# Fitting a minibinder to a MarR family regulator

The binder covers a mostly helical surface, with adjoining loop residues, on a MarR family DNA-binding transcriptional regulator from Bacillota. All structures and binding outcomes here are computer predictions, not measurements.

Target sequence: MDINLIMKELHAMQQSYATLFSVVNKVQTRGDEYLEILTSRQHMALIAIAHLPIESTTLINIAKKLGTTKQTANKLITSLVKKGYVKTVPSKIDKRSINMEITPEGKKALIACSEKSTYFLADMFHNFTTDEIEMFWRLLQKLYRFDGEEQDGFEEKANLEVDEHVLINDQEKILAEFSRRRYGGME

Starting binder: SEVEERVKEILKDAGDDVKEGLINLFKLLADPKLTKEDIKIIVNAIYEYAEENGEGEVAERAKKIFLF

The two are predicted to dock like this:
Amino acid sequence: MDINLIMKELHAMQQSYATLFSVVNKVQTRGDEYLEILTSRQHMALIAIAHLPIESTTLINIAKKLGTTKQTANKLITSLVKKGYVKTVPSKIDKRSINMEITPEGKKALIACSEKSTYFLADMFHNFTTDEIEMFWRLLQKLYRFDGEEQDGFEEKANLEVDEHVLINDQEKILAEFSRRRYGGME
Amino acid sequence: SEVEERVKEILKDAGDDVKEGLINLFKLLADPKLTKEDIKIIVNAIYEYAEENGEGEVAERAKKIFLF
């Protein structure tokens, strides 16, 4: 057994651990600048609700989806309720349970923020190859499951019905701008 | 049109490599001098090509980029 190889691997683990904390904060801070009307955390909370099954949009499940505490998720949800983007609805299955639903105003905000996040992703990953992006995603999934948790991040299709007029505003414009950011200036 | 000819060239050059064809159509969208009409031509080509060649999920994702 080569002790130098083991210590080099431990160093890489420590660097990965420390850098992950910095990357998350940086991505959220820079993402906030792109989104404007929502913070990155508020945007992801709406996405989490959209990706949970109907009747399962509880605070606990939202917290699990976001990889955070129930208290942090509650603070995010309360802010979204106050803005009129989310409402609480008693569960039809268990009347003591509360589900979160995205309001029509919340759907509009989500779509507007998702346009900006698409541009942010193009900028952030500009210097990544497709293979690097796919590997990064696979490694993040593997890391998320380190303690045996079977539920993955956001692989399920979104379970949100959106008025087509709200959803398709100027998709051609968005795809063109994404392409300019992702592929432009690479010569 | 000039864009229609460029689309045809891209798809011919890709041959059986459907994903290469789609990537190069998206790269064509990166041209800052495209008109709105040009953009529509390329986006329609992306959707049609993906659907015709078993990559329909690519087209669906492009239509629903708002939800991850």

The binder has four helices and a C-terminal tail. Residues are the binder's unless marked as the target's. Each candidate is compared with the parent sequence, the best design so far.

## The tail and the helices behind it

If the I39->F, L67->I candidate were made, would it lose grip on the target? Yes, its predicted grip loosens greatly, so the parent sequence stays. I39 in helix 3 originally rests against target E172 and A176, and tail residue L67 against target L110, A158 and L160. The candidate cannot be placed reliably, leaving the cause unknown.

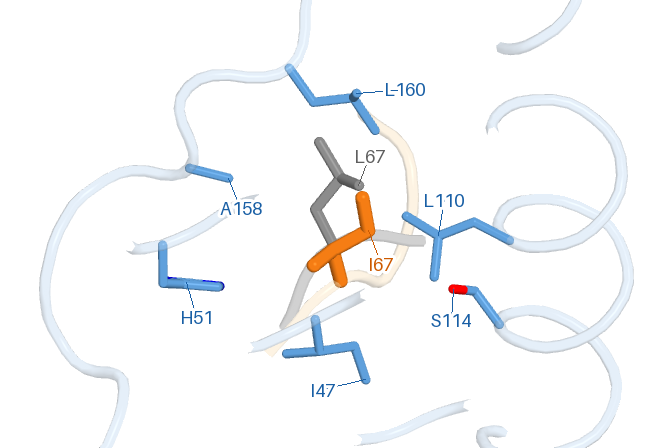
L67->I is shown with the old side chain gray, the new one orange, and target residues including H51, L110 and L160 blue. Throughout, dashed lines are the polar contacts of just the one model drawn; only those that persist from model to model count as bonds in the text.

What do A62->L and F66->Y do to affinity? They raise predicted affinity, and both are kept. In helix 4, position 62 trades contact with target L175 for a backbone hydrogen bond to target Q171. Y66 remains against target I111 and L167 and reaches target V162. An aromatic ring plausibly suits this nonpolar patch, though neither mutation is tested alone.

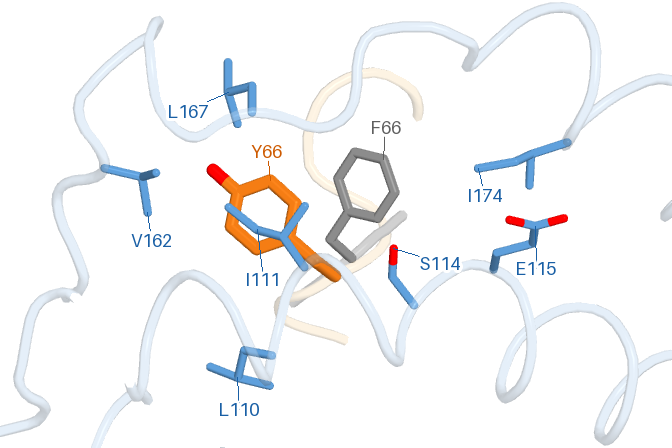
F66->Y is shown with target I111, V162 and L167.

Do K8->E and E52->D weaken binding? No, predicted binding looks unaffected, and neither is adopted. These positions, in helices 1 and 3, make no lasting target contact before or after.

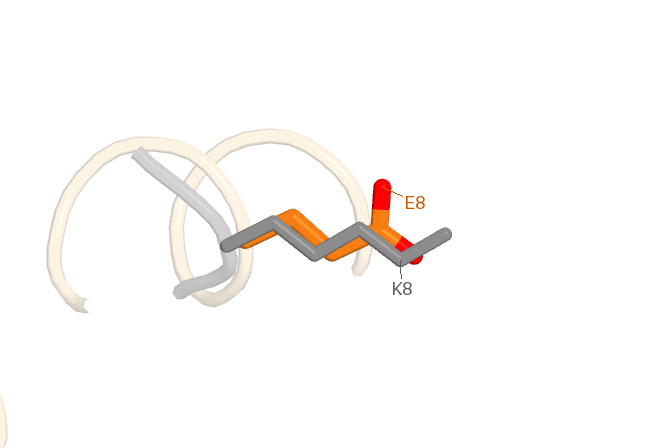
K8->E is shown with no target residue close enough to draw.

What are E5->A and K63->R likely to do to binding? They are predicted to enhance it, and both join the parent sequence. Position 5 in helix 1 stays off the target, and position 63 in helix 4 only grazes target Q171 either way. The contacts do not explain the gain.

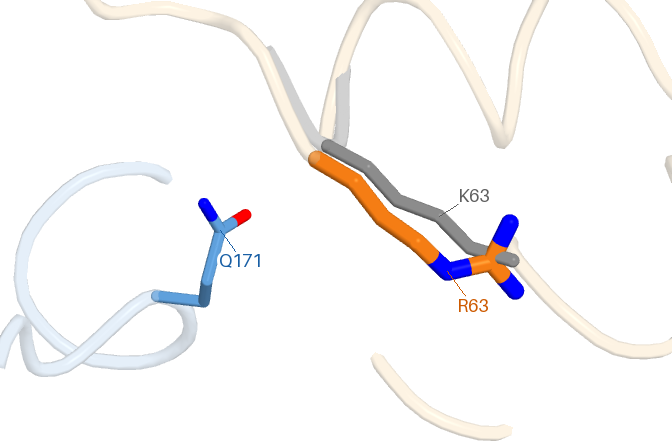
K63->R is shown beside target Q171.

## The base of the tail

Does the E20->K, K64->S candidate bind more tightly than the parent sequence? No, predicted binding is weaker, and both are dropped. Position 20 in helix 2 remains out of contact. S64 newly brushes target Q171, and L67 gains a backbone hydrogen bond to target H51, but neither change accounts for the loss.

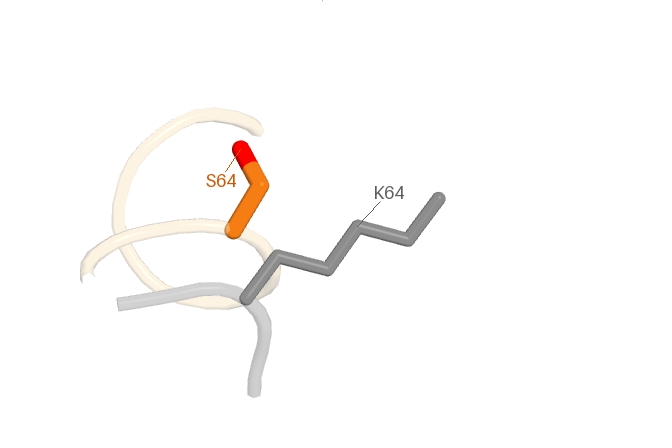
K64->S is shown with no target residue within drawing range.

Would a candidate carrying E51->L and I65->P lose grip? Yes, its modelled grip loosens, so neither is kept. Position 51 in helix 3 stays off the interface. I65 only skims the target, whereas P65 settles against target I111 and L167. However, Y66 leaves target I111, and Y47 and L62 lose hydrogen bonds to target Q171, which may outweigh the new contacts.

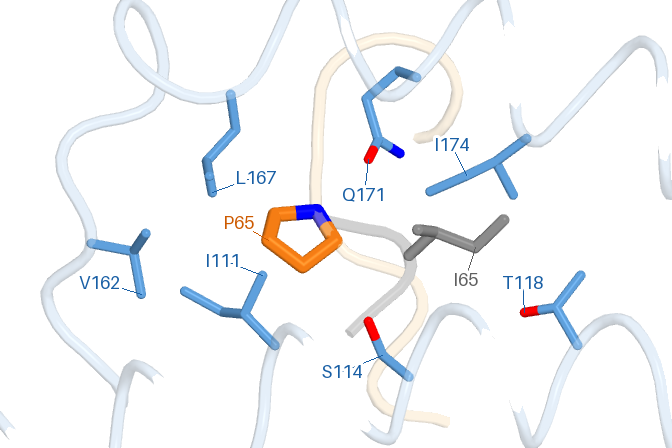
I65->P is shown with target I111, L167 and Q171.

What do K64->S and I65->P together do to affinity? They raise predicted affinity, and both carry forward. Unlike K64, S64 makes a backbone hydrogen bond to target Q171. P65 takes over the patch of target I111, V162 and L167, while Y66 now hydrogen bonds to target H51 and lies against target L110, A158 and L160.

Proline restricts the backbone, and a small neighbour may help the tail adopt this arrangement. Each mutation also appears in a losing candidate, so either they depend on each other or their earlier partners are costly.

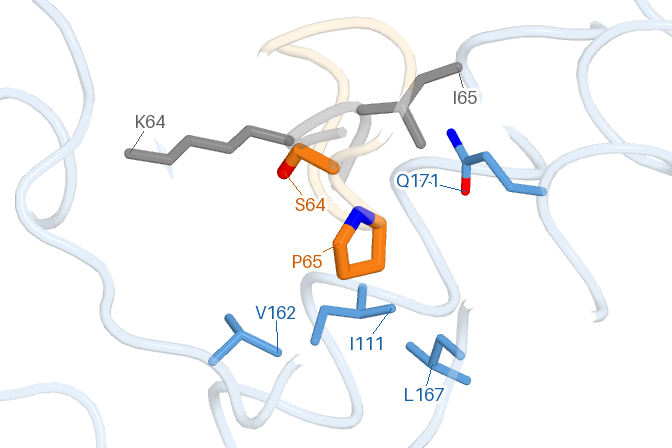
K64->S and I65->P are shown with target I111, V162, L167 and Q171, the old binder overlaid on the new pose.

## The tail and its neighbouring helix contacts

Do A30->L and Y66->M weaken binding? Yes, predicted binding falls sharply, and both are discarded. In helix 2, the larger L30 keeps target Y183 but exchanges target S179 for R180. M66 loses tyrosine's packing and hydrogen bond, and L67 moves onto target H51 and L110. Removing the ring may unseat the tail, although L30 could contribute.

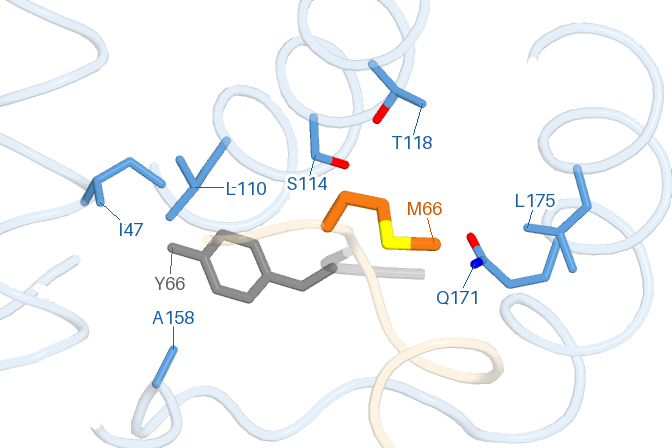
Y66->M is shown with target L110, S114 and A158.

What are E60->R and S64->D likely to do to binding? They are expected to diminish it greatly, so the parent sequence stands. E60 in helix 4 forms a salt bridge with target K157, which positively charged arginine cannot replace. D64 loses the backbone hydrogen bond to target Q171, and P65 leaves target I111 and V162. Both charge reversal and tail movement may matter.

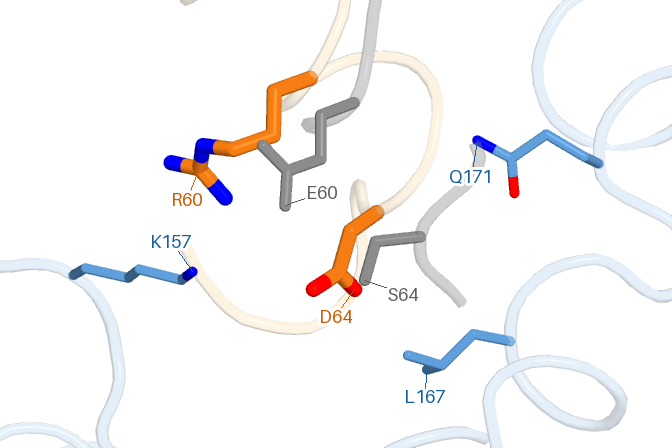
E60->R and S64->D are shown with target K157, L167 and Q171.

Does the R63->K, P65->I candidate bind more tightly than the parent sequence? No, computed binding is weaker, so R63 and P65 remain. Position 63 makes only glancing contact either way. I65 gives up proline's nonpolar patch, while S64 and Y66 lose their hydrogen bonds, suggesting that proline helps organize its neighbours.

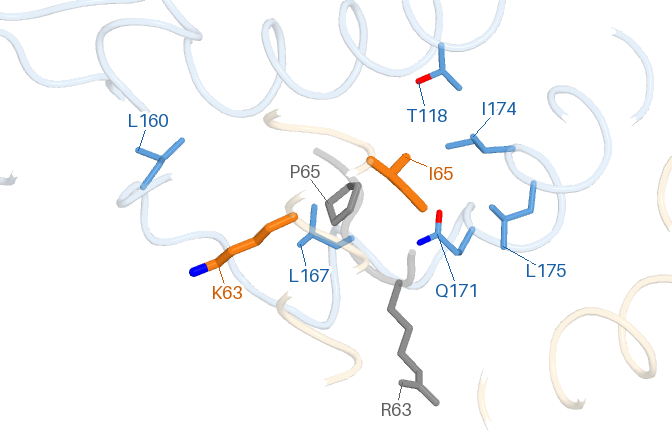
R63->K and P65->I are shown with target L167, Q171 and I174, the old binder overlaid on the new pose.

If the K19->R, V43->Y candidate were made, would it lose grip? Yes, its predicted grip loosens greatly, and it is set aside. In helix 2, R19 gains a faint contact with target E134. In helix 3, Y43 keeps valine's contact with target E172 and adds target Q171 and L175. Yet F26 loses target F178 and Y183, so the bulky ring may wedge helix 2 away.

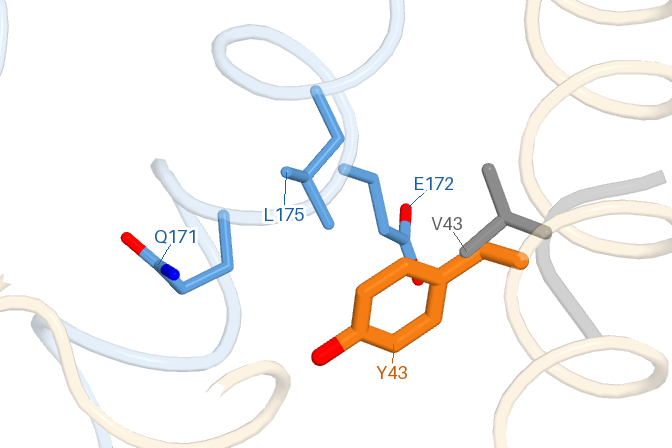
V43->Y is shown with target Q171, E172 and L175.

## The tip of the tail

What do L67->T and F68->W do to affinity? They greatly reduce predicted affinity, and neither is retained. Position 67 moves from target S114 and T118 to target H51 and A158. W68 keeps target I47 but loses phenylalanine's contact with target F154, while P65 leaves target I111 and V162. The altered sizes may shift the whole tail.

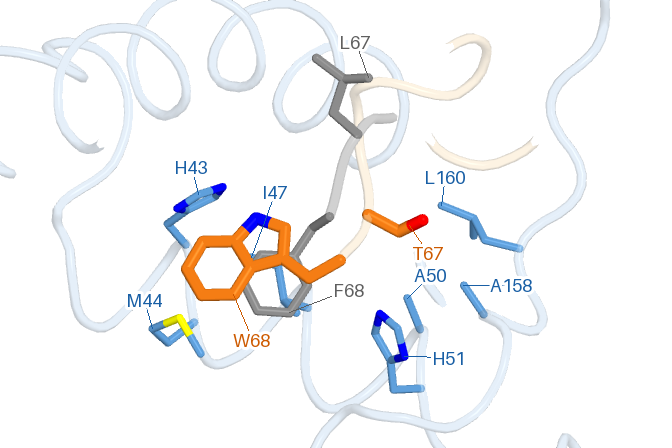
L67->T and F68->W are shown with target M44, I47, H51 and A158.

Do Y66->N and F68->K weaken binding? Yes, modelled binding is far weaker, and the parent sequence stays. N66 holds none of tyrosine's contacts. K68 merely grazes target H51, whereas F68 nestles among target I47, H51 and F154. Polar replacements probably cover this largely nonpolar surface poorly.

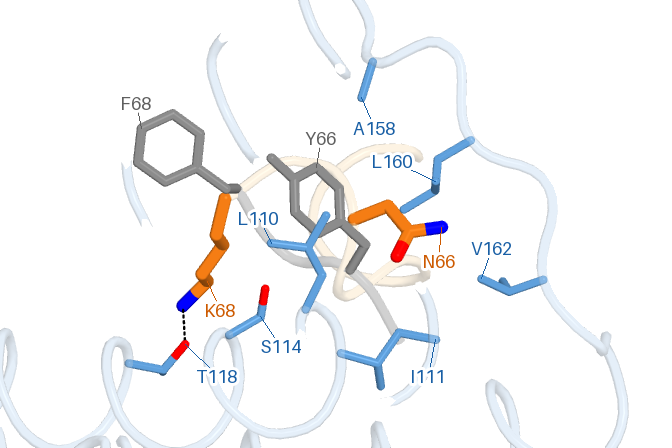
Y66->N and F68->K are shown with target L110, A158 and L160.

## The helical face and the tail

What are K40->N and R61->N likely to do to binding? They are predicted to diminish it sharply, and both are dropped. K40 in helix 3 lies against target E172, which the shorter, neutral N40 scarcely reaches. In helix 4, position 61 loses a faint contact with target E155, and the tail also rearranges. Removing positive charges near these glutamates may be costly.

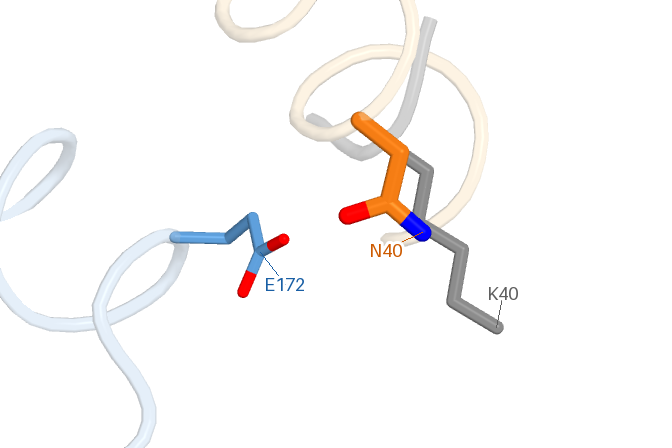
K40->N is shown beside target E172.

Does the K27->V, Y66->E candidate bind more tightly than the parent sequence? No, predicted binding is far weaker, so neither is kept. Position 27 in helix 2 meets target Y183 either way. E66 makes a backbone hydrogen bond to target S114 but abandons tyrosine's site, and F68 loses target H51 and F154. A carboxylate probably suits that site poorly.

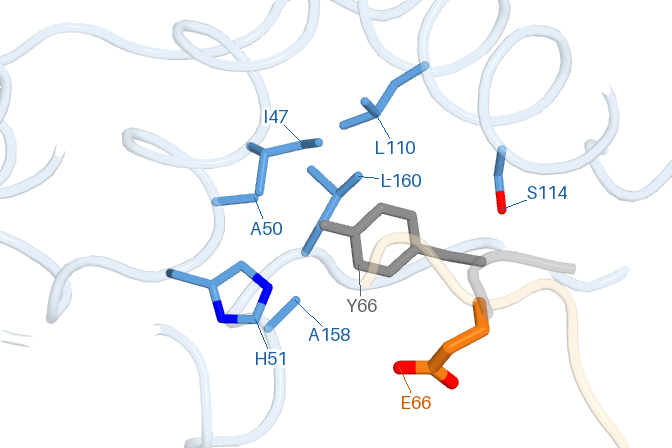
Y66->E is shown with target H51, L110, S114 and L160.

Would a candidate carrying L29->F and L67->Q lose grip? Yes, its computed grip loosens greatly, and it is discarded. In the parent sequence, L29 of helix 2 fits against target L175, A176 and S179, and L67 against target T118. Added bulk or polarity could interfere, but the candidate has no trustworthy placement to confirm this.

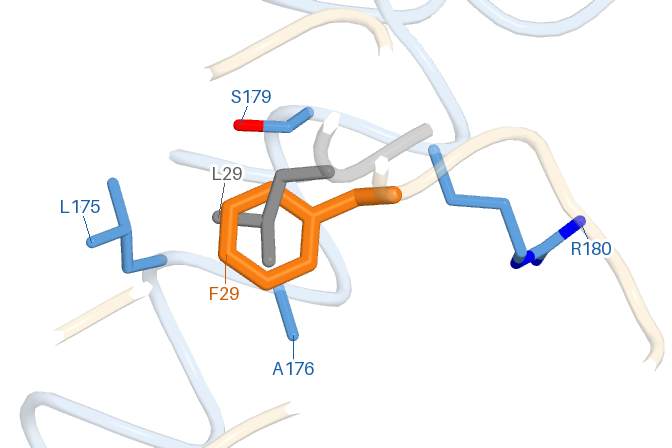
L29->F is shown with target L175, A176, S179 and R180.

## The whole interface

The best design overall is: SEVEARVKEILKDAGDDVKEGLINLFKLLADPKLTKEDIKIIVNAIYEYAEENGEGEVAERLRSPYLF

It carries E5->A, A62->L, K63->R, K64->S, I65->P and F66->Y, and is predicted to bind far better than the starting binder.

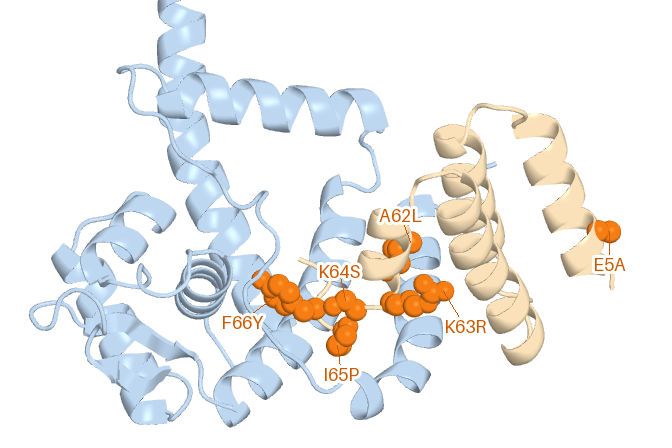
The final complex shows the target in pale blue, the binder in pale orange, and side chains changed from the start as orange spheres.

The predictions favor a tail with small S64 beside rigid P65, which covers target I111, V162 and L167. They favor tyrosine at 66 for packing and a hydrogen bond to target H51, leucine at 67 against target T118, and phenylalanine at 68 against target I47 and F154.

On the helices, they favor keeping nonpolar F26, L29, A30, I39, V43 and Y47 along the target helix spanning E172 to Y183. Complementary charges flank these, with K40 by target E172 and E60 by target K157.

Because mutations come in pairs, individual blame is tentative. Still, the predictions disfavor extra bulk at 29, 30, 39 and 43, loss of those charge pairings, aspartate at 64, and polar nonaromatic replacements at 66 to 68.